Side-chain edits in a minibinder against a DUF5615 domain-containing protein

A tryptophan one residue from the end of the chain is the landmark of this site on a DUF5615 domain-containing protein from Actinomycetes. It lies in a short strand beside another tryptophan, following a loop rich in proline and serine, with a histidine- and arginine-bearing loop nearby. All structures and binding outcomes described here were computed, not measured.

Target sequence: MTPPDVRFLLDEHYPAWLADALRDGGIDAEAVVEREDLVGAPDTTVLQVATDEHRLVITEDVNTFALAMHRIPEHGGVVFSHHRRFPRNRHGLEGLRLALIAFAATPPSSSGEPSFVWWL

Starting binder, 63 residues: MEKKRKEVEKLIKELEKISKGDSIMSEFVAYAKPAVKDAKAERLLNILKENVEHEIKLFLKNQ

Co-folded model of the target and the binder:
Amino acid sequence: MTPPDVRFLLDEHYPAWLADALRDGGIDAEAVVEREDLVGAPDTTVLQVATDEHRLVITEDVNTFALAMHRIPEHGGVVFSHHRRFPRNRHGLEGLRLALIAFAATPPSSSGEPSFVWWL
Amino acid sequence: MEKKRKEVEKLIKELEKISKGDSIMSEFVAYAKPAVKDAKAERLLNILKENVEHEIKLFLKNQ
């Protein structure tokens, strides 16, 4: 049985071009900034929508998403990006793009489990 | 469950020791220590174990 493809939802701090670039590479990714239903939404709403759509949330905001995960303990997954490893400039976001492609190609064995949390 | 928690705690301490002074690993370790203490299900400990093992492997590979 082939596991389902990994799908992402990038939080509001990531630009739409990053989601576009991931999609050009064959990954089903969306950004909050591309979703009129999610622009300005609380993090709990973002996590719930991502969970309902089987998307892993990509974020740097550990404290804010920790609260959202507490409120939705059986969430569909959050992947934390470390700002020092992947700064939000052109070079760092290109590195993040490549890391997400690699993640999607060979996901951790636990990536489909409820309450999945992963640090890149 | 308590055996798994102690196993993961040992792995986190190993990562902390080998990565002393690394700021990225310090932030991950600061997240992981309370996460292993607070986990209420073995499933959560197994997820954390996989991430910690991955980070140990990557850190040693890059030396």

The binder met the target with its second and third helices. Each candidate carried one edit and was compared with the reference, the best design up to that point.

The first candidate had valine in place of the binder's Arg43, in the third helix. The arginine had formed a salt bridge with target Glu74, rested against Pro114, and hydrogen-bonded to Ser115 and the Pro114 backbone. The valine variant was predicted to lose much of its affinity. It could not be placed reliably on the target, perhaps because a short, nonpolar side chain offers that loop no hydrogen bond.

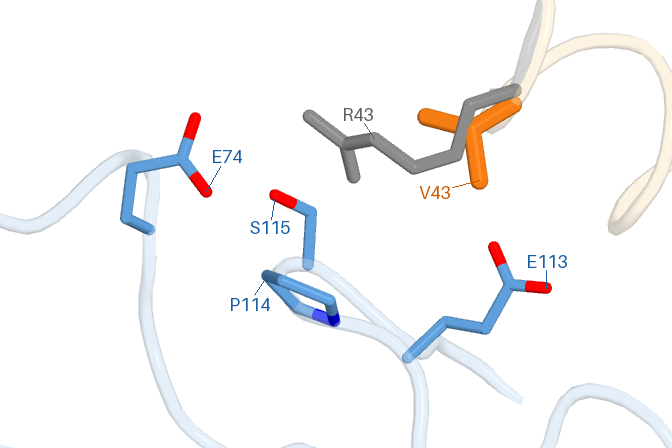
Valine in place of Arg43, laid onto the earlier pose near target Glu74, Pro114 and Ser115, with the old side chain gray, the new one orange and target residues blue. These views use one predicted model apiece and draw its polar contacts as dashes; the text counts only contacts that most of the models share.

Next came valine in place of Ile24, a second-helix residue that lay against the target's His82, Arg84 and Arg85. Taken alone, this variant was expected to bind about as tightly as the reference, which stayed. Valine reached the same residues, so isoleucine's extra carbon was probably dispensable.

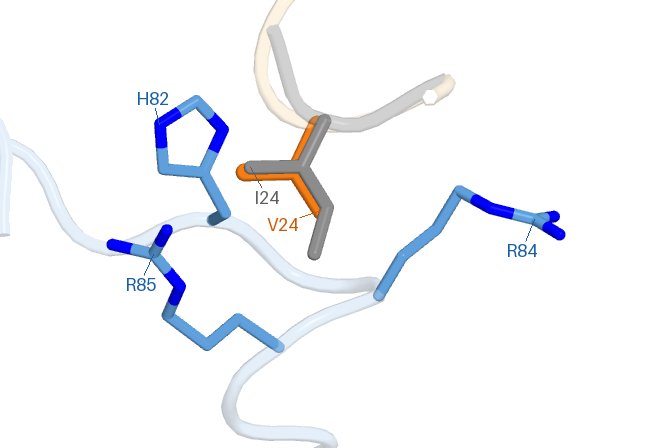
Valine in place of Ile24, with target His82, Arg84 and Arg85.

Threonine in place of Tyr31 changed a second-helix ring that leaned on target Trp119. The edit sharply lowered predicted affinity. No dependable binding arrangement emerged, and threonine was likely too small to cover the broad tryptophan ring.

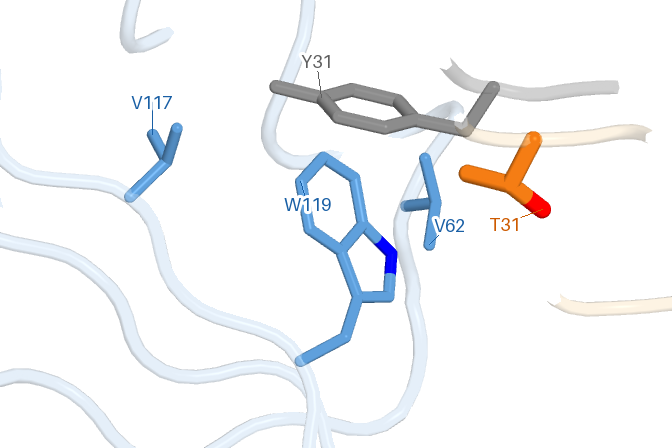
Threonine in place of Tyr31, with target Val62, Val117 and Trp119.

Histidine in place of Arg43 revisited the residue that engaged target Glu74, Pro114 and Ser115. This variant gained predicted affinity and became the reference. Histidine kept only the hydrogen bond to the Pro114 backbone, so the salt bridge was evidently not required. A compact donor may hold that bond with less loss of freedom than a long, flexible arginine.

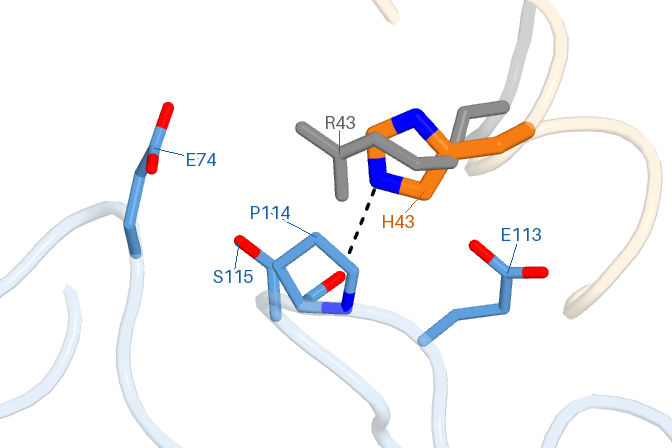
Histidine in place of Arg43, with target Glu74, Pro114 and Ser115.

Histidine in place of Asn51 altered a third-helix residue that touched target Trp118 and hydrogen-bonded to the Trp119 backbone. The candidate was expected to bind far less tightly than the reference. Histidine preserved those interactions and added contact with Trp119, so the contacts did not explain the result. Its ring may have been too bulky so near the strand.

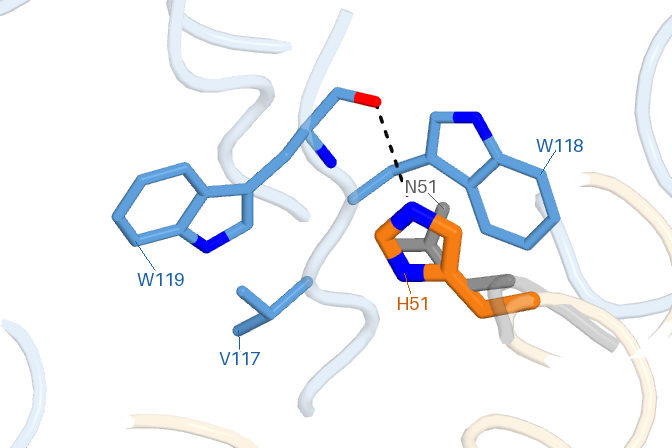
Histidine in place of Asn51, with target Val117, Trp118 and Trp119.

Glycine in place of Phe28 removed a second-helix ring that sat against target Trp119. Predicted affinity fell steeply. The binder's position became uncertain, plausibly because glycine both left the tryptophan less covered and made the helix less stable.

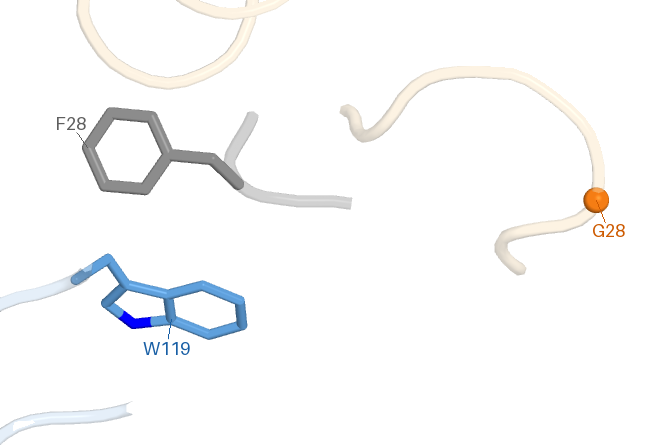
Glycine in place of Phe28, laid onto the earlier pose beside target Trp119.

The next edit was valine in place of Glu50, in the third helix. The glutamate had touched target Pro108, Ser109 and Trp118 and hydrogen-bonded to the backbone and side chains of Ser109 and Ser110. The variant was predicted to lose affinity heavily. The modelled complex was unreliable. A carboxylate can accept hydrogen bonds from backbone amides and serine hydroxyls, and valine's inability to do so was the likely cause.

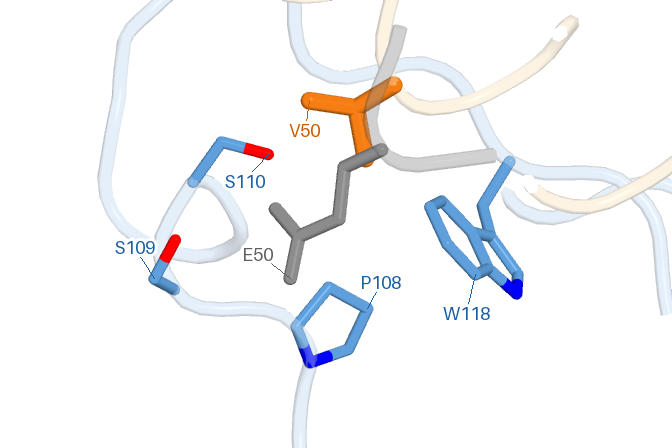
Valine in place of Glu50, with target Pro108, Ser109, Ser110 and Trp118.

Aspartate in place of Tyr31 put an acid where the ring had met target Trp119. On its own, it was expected to leave binding much weaker than in the reference. Aspartate touched Trp119 and hydrogen-bonded to it. Elsewhere, binder Glu27 gained a salt bridge to Arg84 and Leu44 reached Ser115, while Ile24 lost His82. The new polar bonds apparently could not replace a broad aromatic surface.

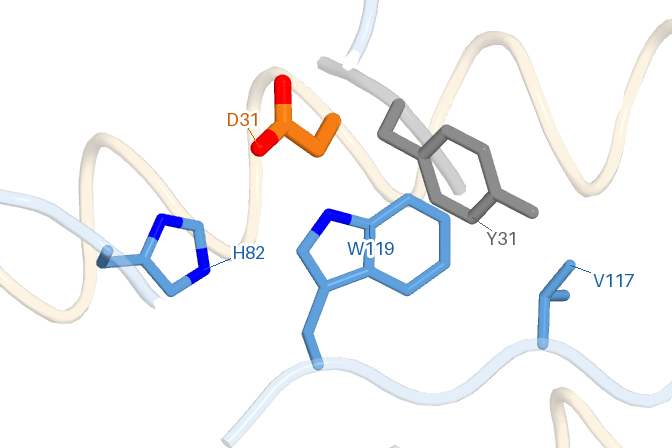
Aspartate in place of Tyr31, with target His82, Val117 and Trp119.

Lysine in place of Glu50 reversed the charge of the residue bonded to target Ser109 and Ser110. This greatly lowered predicted affinity. No trustworthy placement was found. Lysine has the length but donates hydrogen bonds, where the loop seemed to need an acceptor.

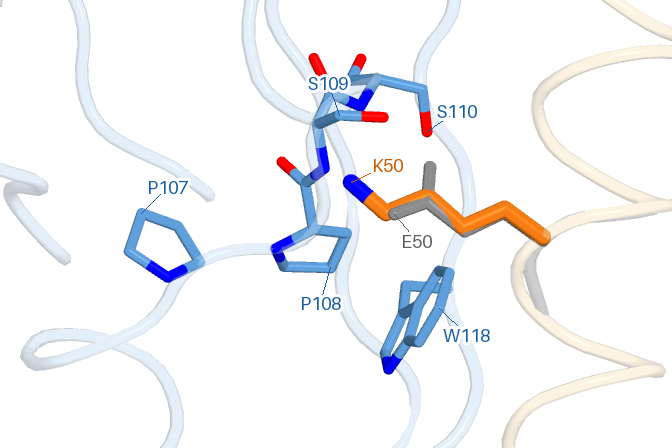
Lysine in place of Glu50, laid onto the earlier pose near target Pro108, Ser109, Ser110 and Trp118.

Leucine in place of His43 replaced the binder's hydrogen-bond partner for the target's Pro114 backbone. The variant was computed to lose a great deal of affinity. Leucine lay against Glu113 and Pro114 without that bond, while binder Ile47 lost Ser110 and Glu27 gained a salt bridge to Arg84. Nonpolar contact alone appeared insufficient here.

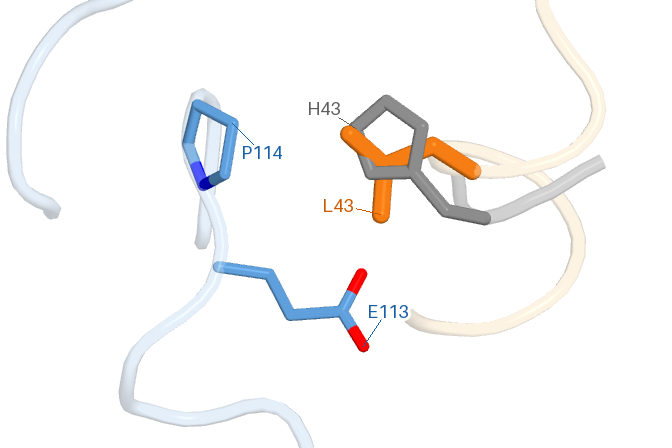
Leucine in place of His43, with target Glu113 and Pro114.

Methionine in place of His43 set a more flexible chain at the same spot by the target's Pro114 backbone. It was expected to bind far less tightly than the reference. Its position on the target was unresolved. Like valine and leucine, methionine lacks a side-chain donor, which arginine and histidine both have, and that seemed the simplest explanation.

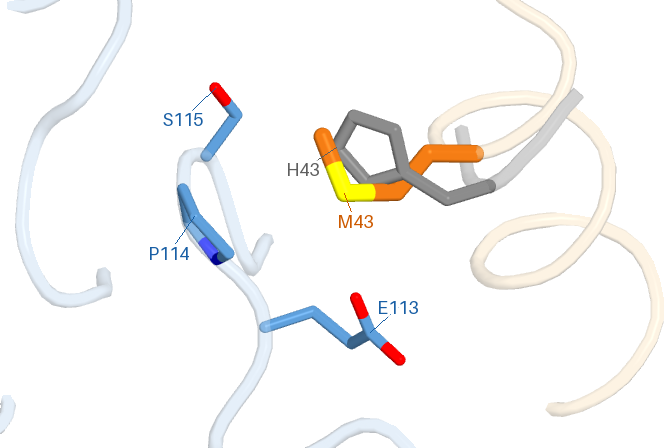
Methionine in place of His43, with target Glu113, Pro114 and Ser115.

Histidine in place of Ile47 changed a third-helix residue nestled against target Ser110 and Phe116. The edit lowered predicted affinity. Histidine kept both neighbours and added a hydrogen bond to the Ser115 backbone. That bond may not have repaid the cost of putting a polar ring where a hydrophobic side chain had met Phe116.

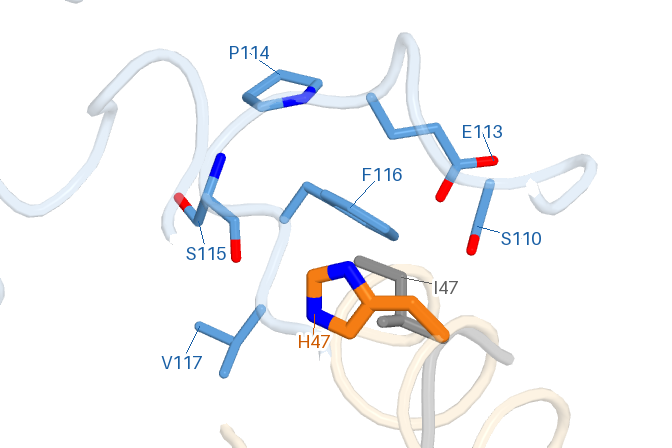
Histidine in place of Ile47, with target Ser110, Ser115 and Phe116.

Histidine in place of Glu50 brought a ring to the position that had bonded with target Ser109 and Ser110. The variant was predicted to lose much of its affinity. It had no well-defined bound arrangement. Histidine can accept a hydrogen bond, but probably could not match the reach and paired oxygens of glutamate.

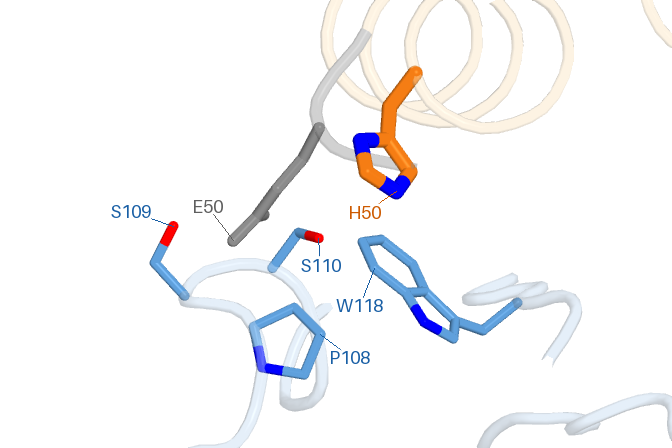
Histidine in place of Glu50, with target Pro108, Ser109, Ser110 and Trp118.

Arginine in place of Glu27 reversed a charge on the second helix, where the glutamate had hydrogen-bonded to target His82 and touched both it and Trp119. By itself, the edit was expected to give binding about as tight as before, and the reference stayed. Arginine kept both contacts without the hydrogen bond, suggesting that a long polar side chain of either charge could serve.

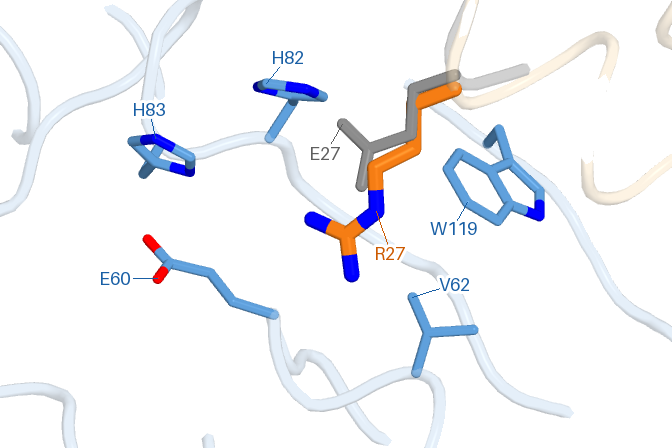
Arginine in place of Glu27, with target Glu60, His82 and Trp119.

Tryptophan in place of Tyr31 enlarged the ring lying on target Trp119. Predicted affinity rose greatly, and this candidate became the reference, carrying His43 with it. The new ring touched Val117 as well as Trp119. Binder His43 also settled against Glu113 and Pro114, and Glu27 formed a salt bridge with Arg84. Wider hydrophobic coverage of the strand was the likely gain, consistent with the results for threonine and aspartate.

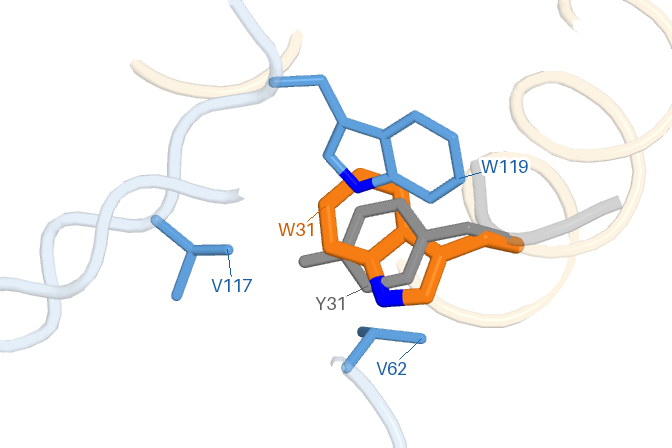
Tryptophan in place of Tyr31, with target Val62, Val117 and Trp119.

Isoleucine in place of Glu27 removed an acid that now had a salt bridge to target Arg84, a hydrogen bond to His82, and contact with His82 and Trp119. The variant was predicted to suffer a large loss of affinity. Isoleucine still touched His82 and Trp119 but made neither polar bond, while binder His43 lost contact with Glu113 and Pro114, and Ile47 with Glu113. Since arginine had been tolerated in the earlier reference, the trouble may have been a branched, nonpolar side chain in polar surroundings, more than the missing negative charge.

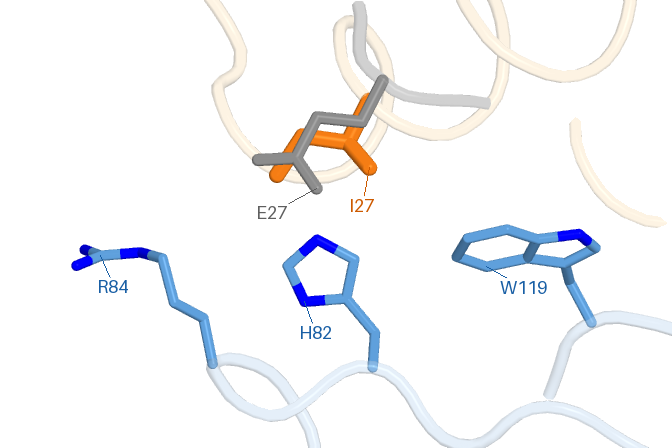
Isoleucine in place of Glu27, with target His82, Arg84 and Trp119.

Glutamine in place of Glu55 neutralised a third-helix residue that had formed a salt bridge with target Arg85. This candidate was expected to bind more tightly and became the reference, keeping Trp31 and His43. Glutamine traded the salt bridge for a hydrogen bond to the Trp119 backbone. Binder Asn51 gained a bond to the Val117 backbone, though it no longer pressed against Trp119. An amide can both donate and accept, which probably suited the edge of the strand better than a carboxylate did.

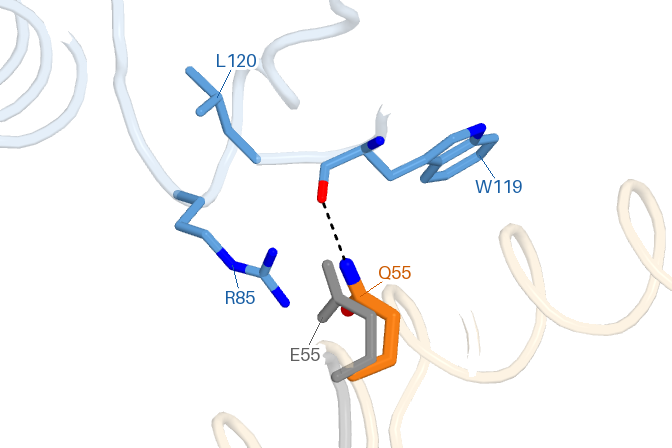
Glutamine in place of Glu55, with target Arg85, Trp119 and Leu120.

Glutamate in place of Ser23 lengthened a second-helix residue that had hydrogen-bonded to target Arg84. Predicted affinity was about unchanged, and the edit was not kept. Glutamate lay along Arg84 and formed a salt bridge with it. Competition from water may have left that pairing worth little more than the serine's bond.

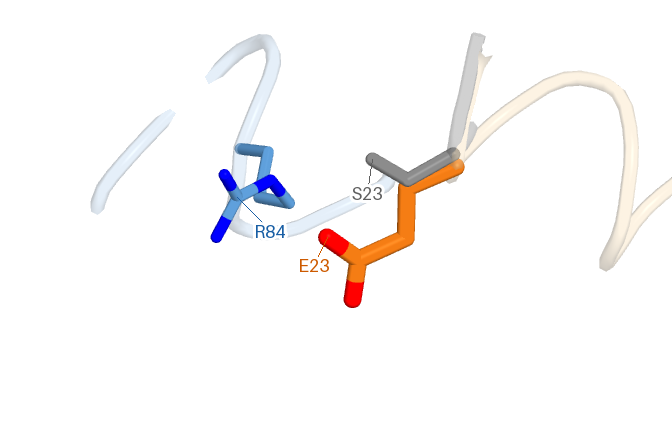
Glutamate in place of Ser23, with target Arg84.

Tyrosine in place of Phe28 added a hydroxyl to a binder ring resting on target Trp119. The variant was predicted to keep roughly the same affinity, so the reference stayed. The ring still met Trp119, although binder His43 stopped pressing on Glu113 and Pro114, and Asn51 lost its bond to Val117. Set beside the glycine result, this suggested that the ring mattered and the hydroxyl added little.

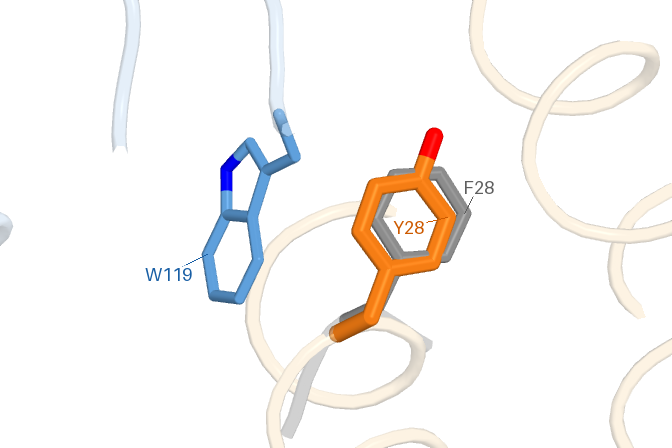
Tyrosine in place of Phe28, with target Trp119.

The best design overall had tryptophan in place of Tyr31, histidine in place of Arg43 and glutamine in place of Glu55. It was predicted to bind far better than the starting binder, and its interface was modelled with confidence.

Final binder: MEKKRKEVEKLIKELEKISKGDSIMSEFVAWAKPAVKDAKAEHLLNILKENVEHQIKLFLKNQ

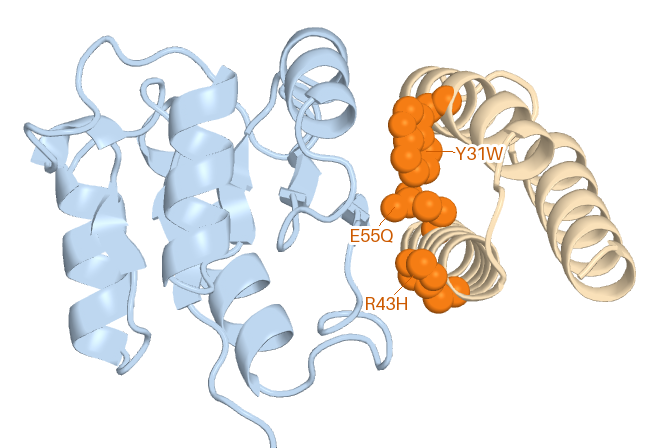
The whole final complex, with the target pale blue, the binder pale orange and the side chains that differ from the start as orange spheres.

The predictions favored a binder that covered the target's Trp119 with aromatic rings: tryptophan at binder position 31, reaching Val117 too, and phenylalanine or tyrosine at 28. They also favored well-matched hydrogen-bond partners along the target's loop and strand. These were glutamate at 50 for Ser109 and Ser110, a donor at 43 for the Pro114 backbone, preferably histidine, and the amides Asn51 and Gln55 for the strand backbone. Isoleucine was preferred to histidine at 47, against Phe116. His54 touched Trp118 but was never varied.

The side facing the target's His82, Arg84 and Arg85 allowed more choice, accepting serine or glutamate at binder position 23, isoleucine or valine at 24, and glutamate or arginine at 27. The predictions argued against small residues at 28 or 31, nonpolar ones at 27 or 43, histidine at 51, and every replacement tried for Glu50. Salt bridges were a poor guide, since two of the retained edits gave one up, while aromatic coverage and hydrogen bonds to the target's backbone appeared to count for more.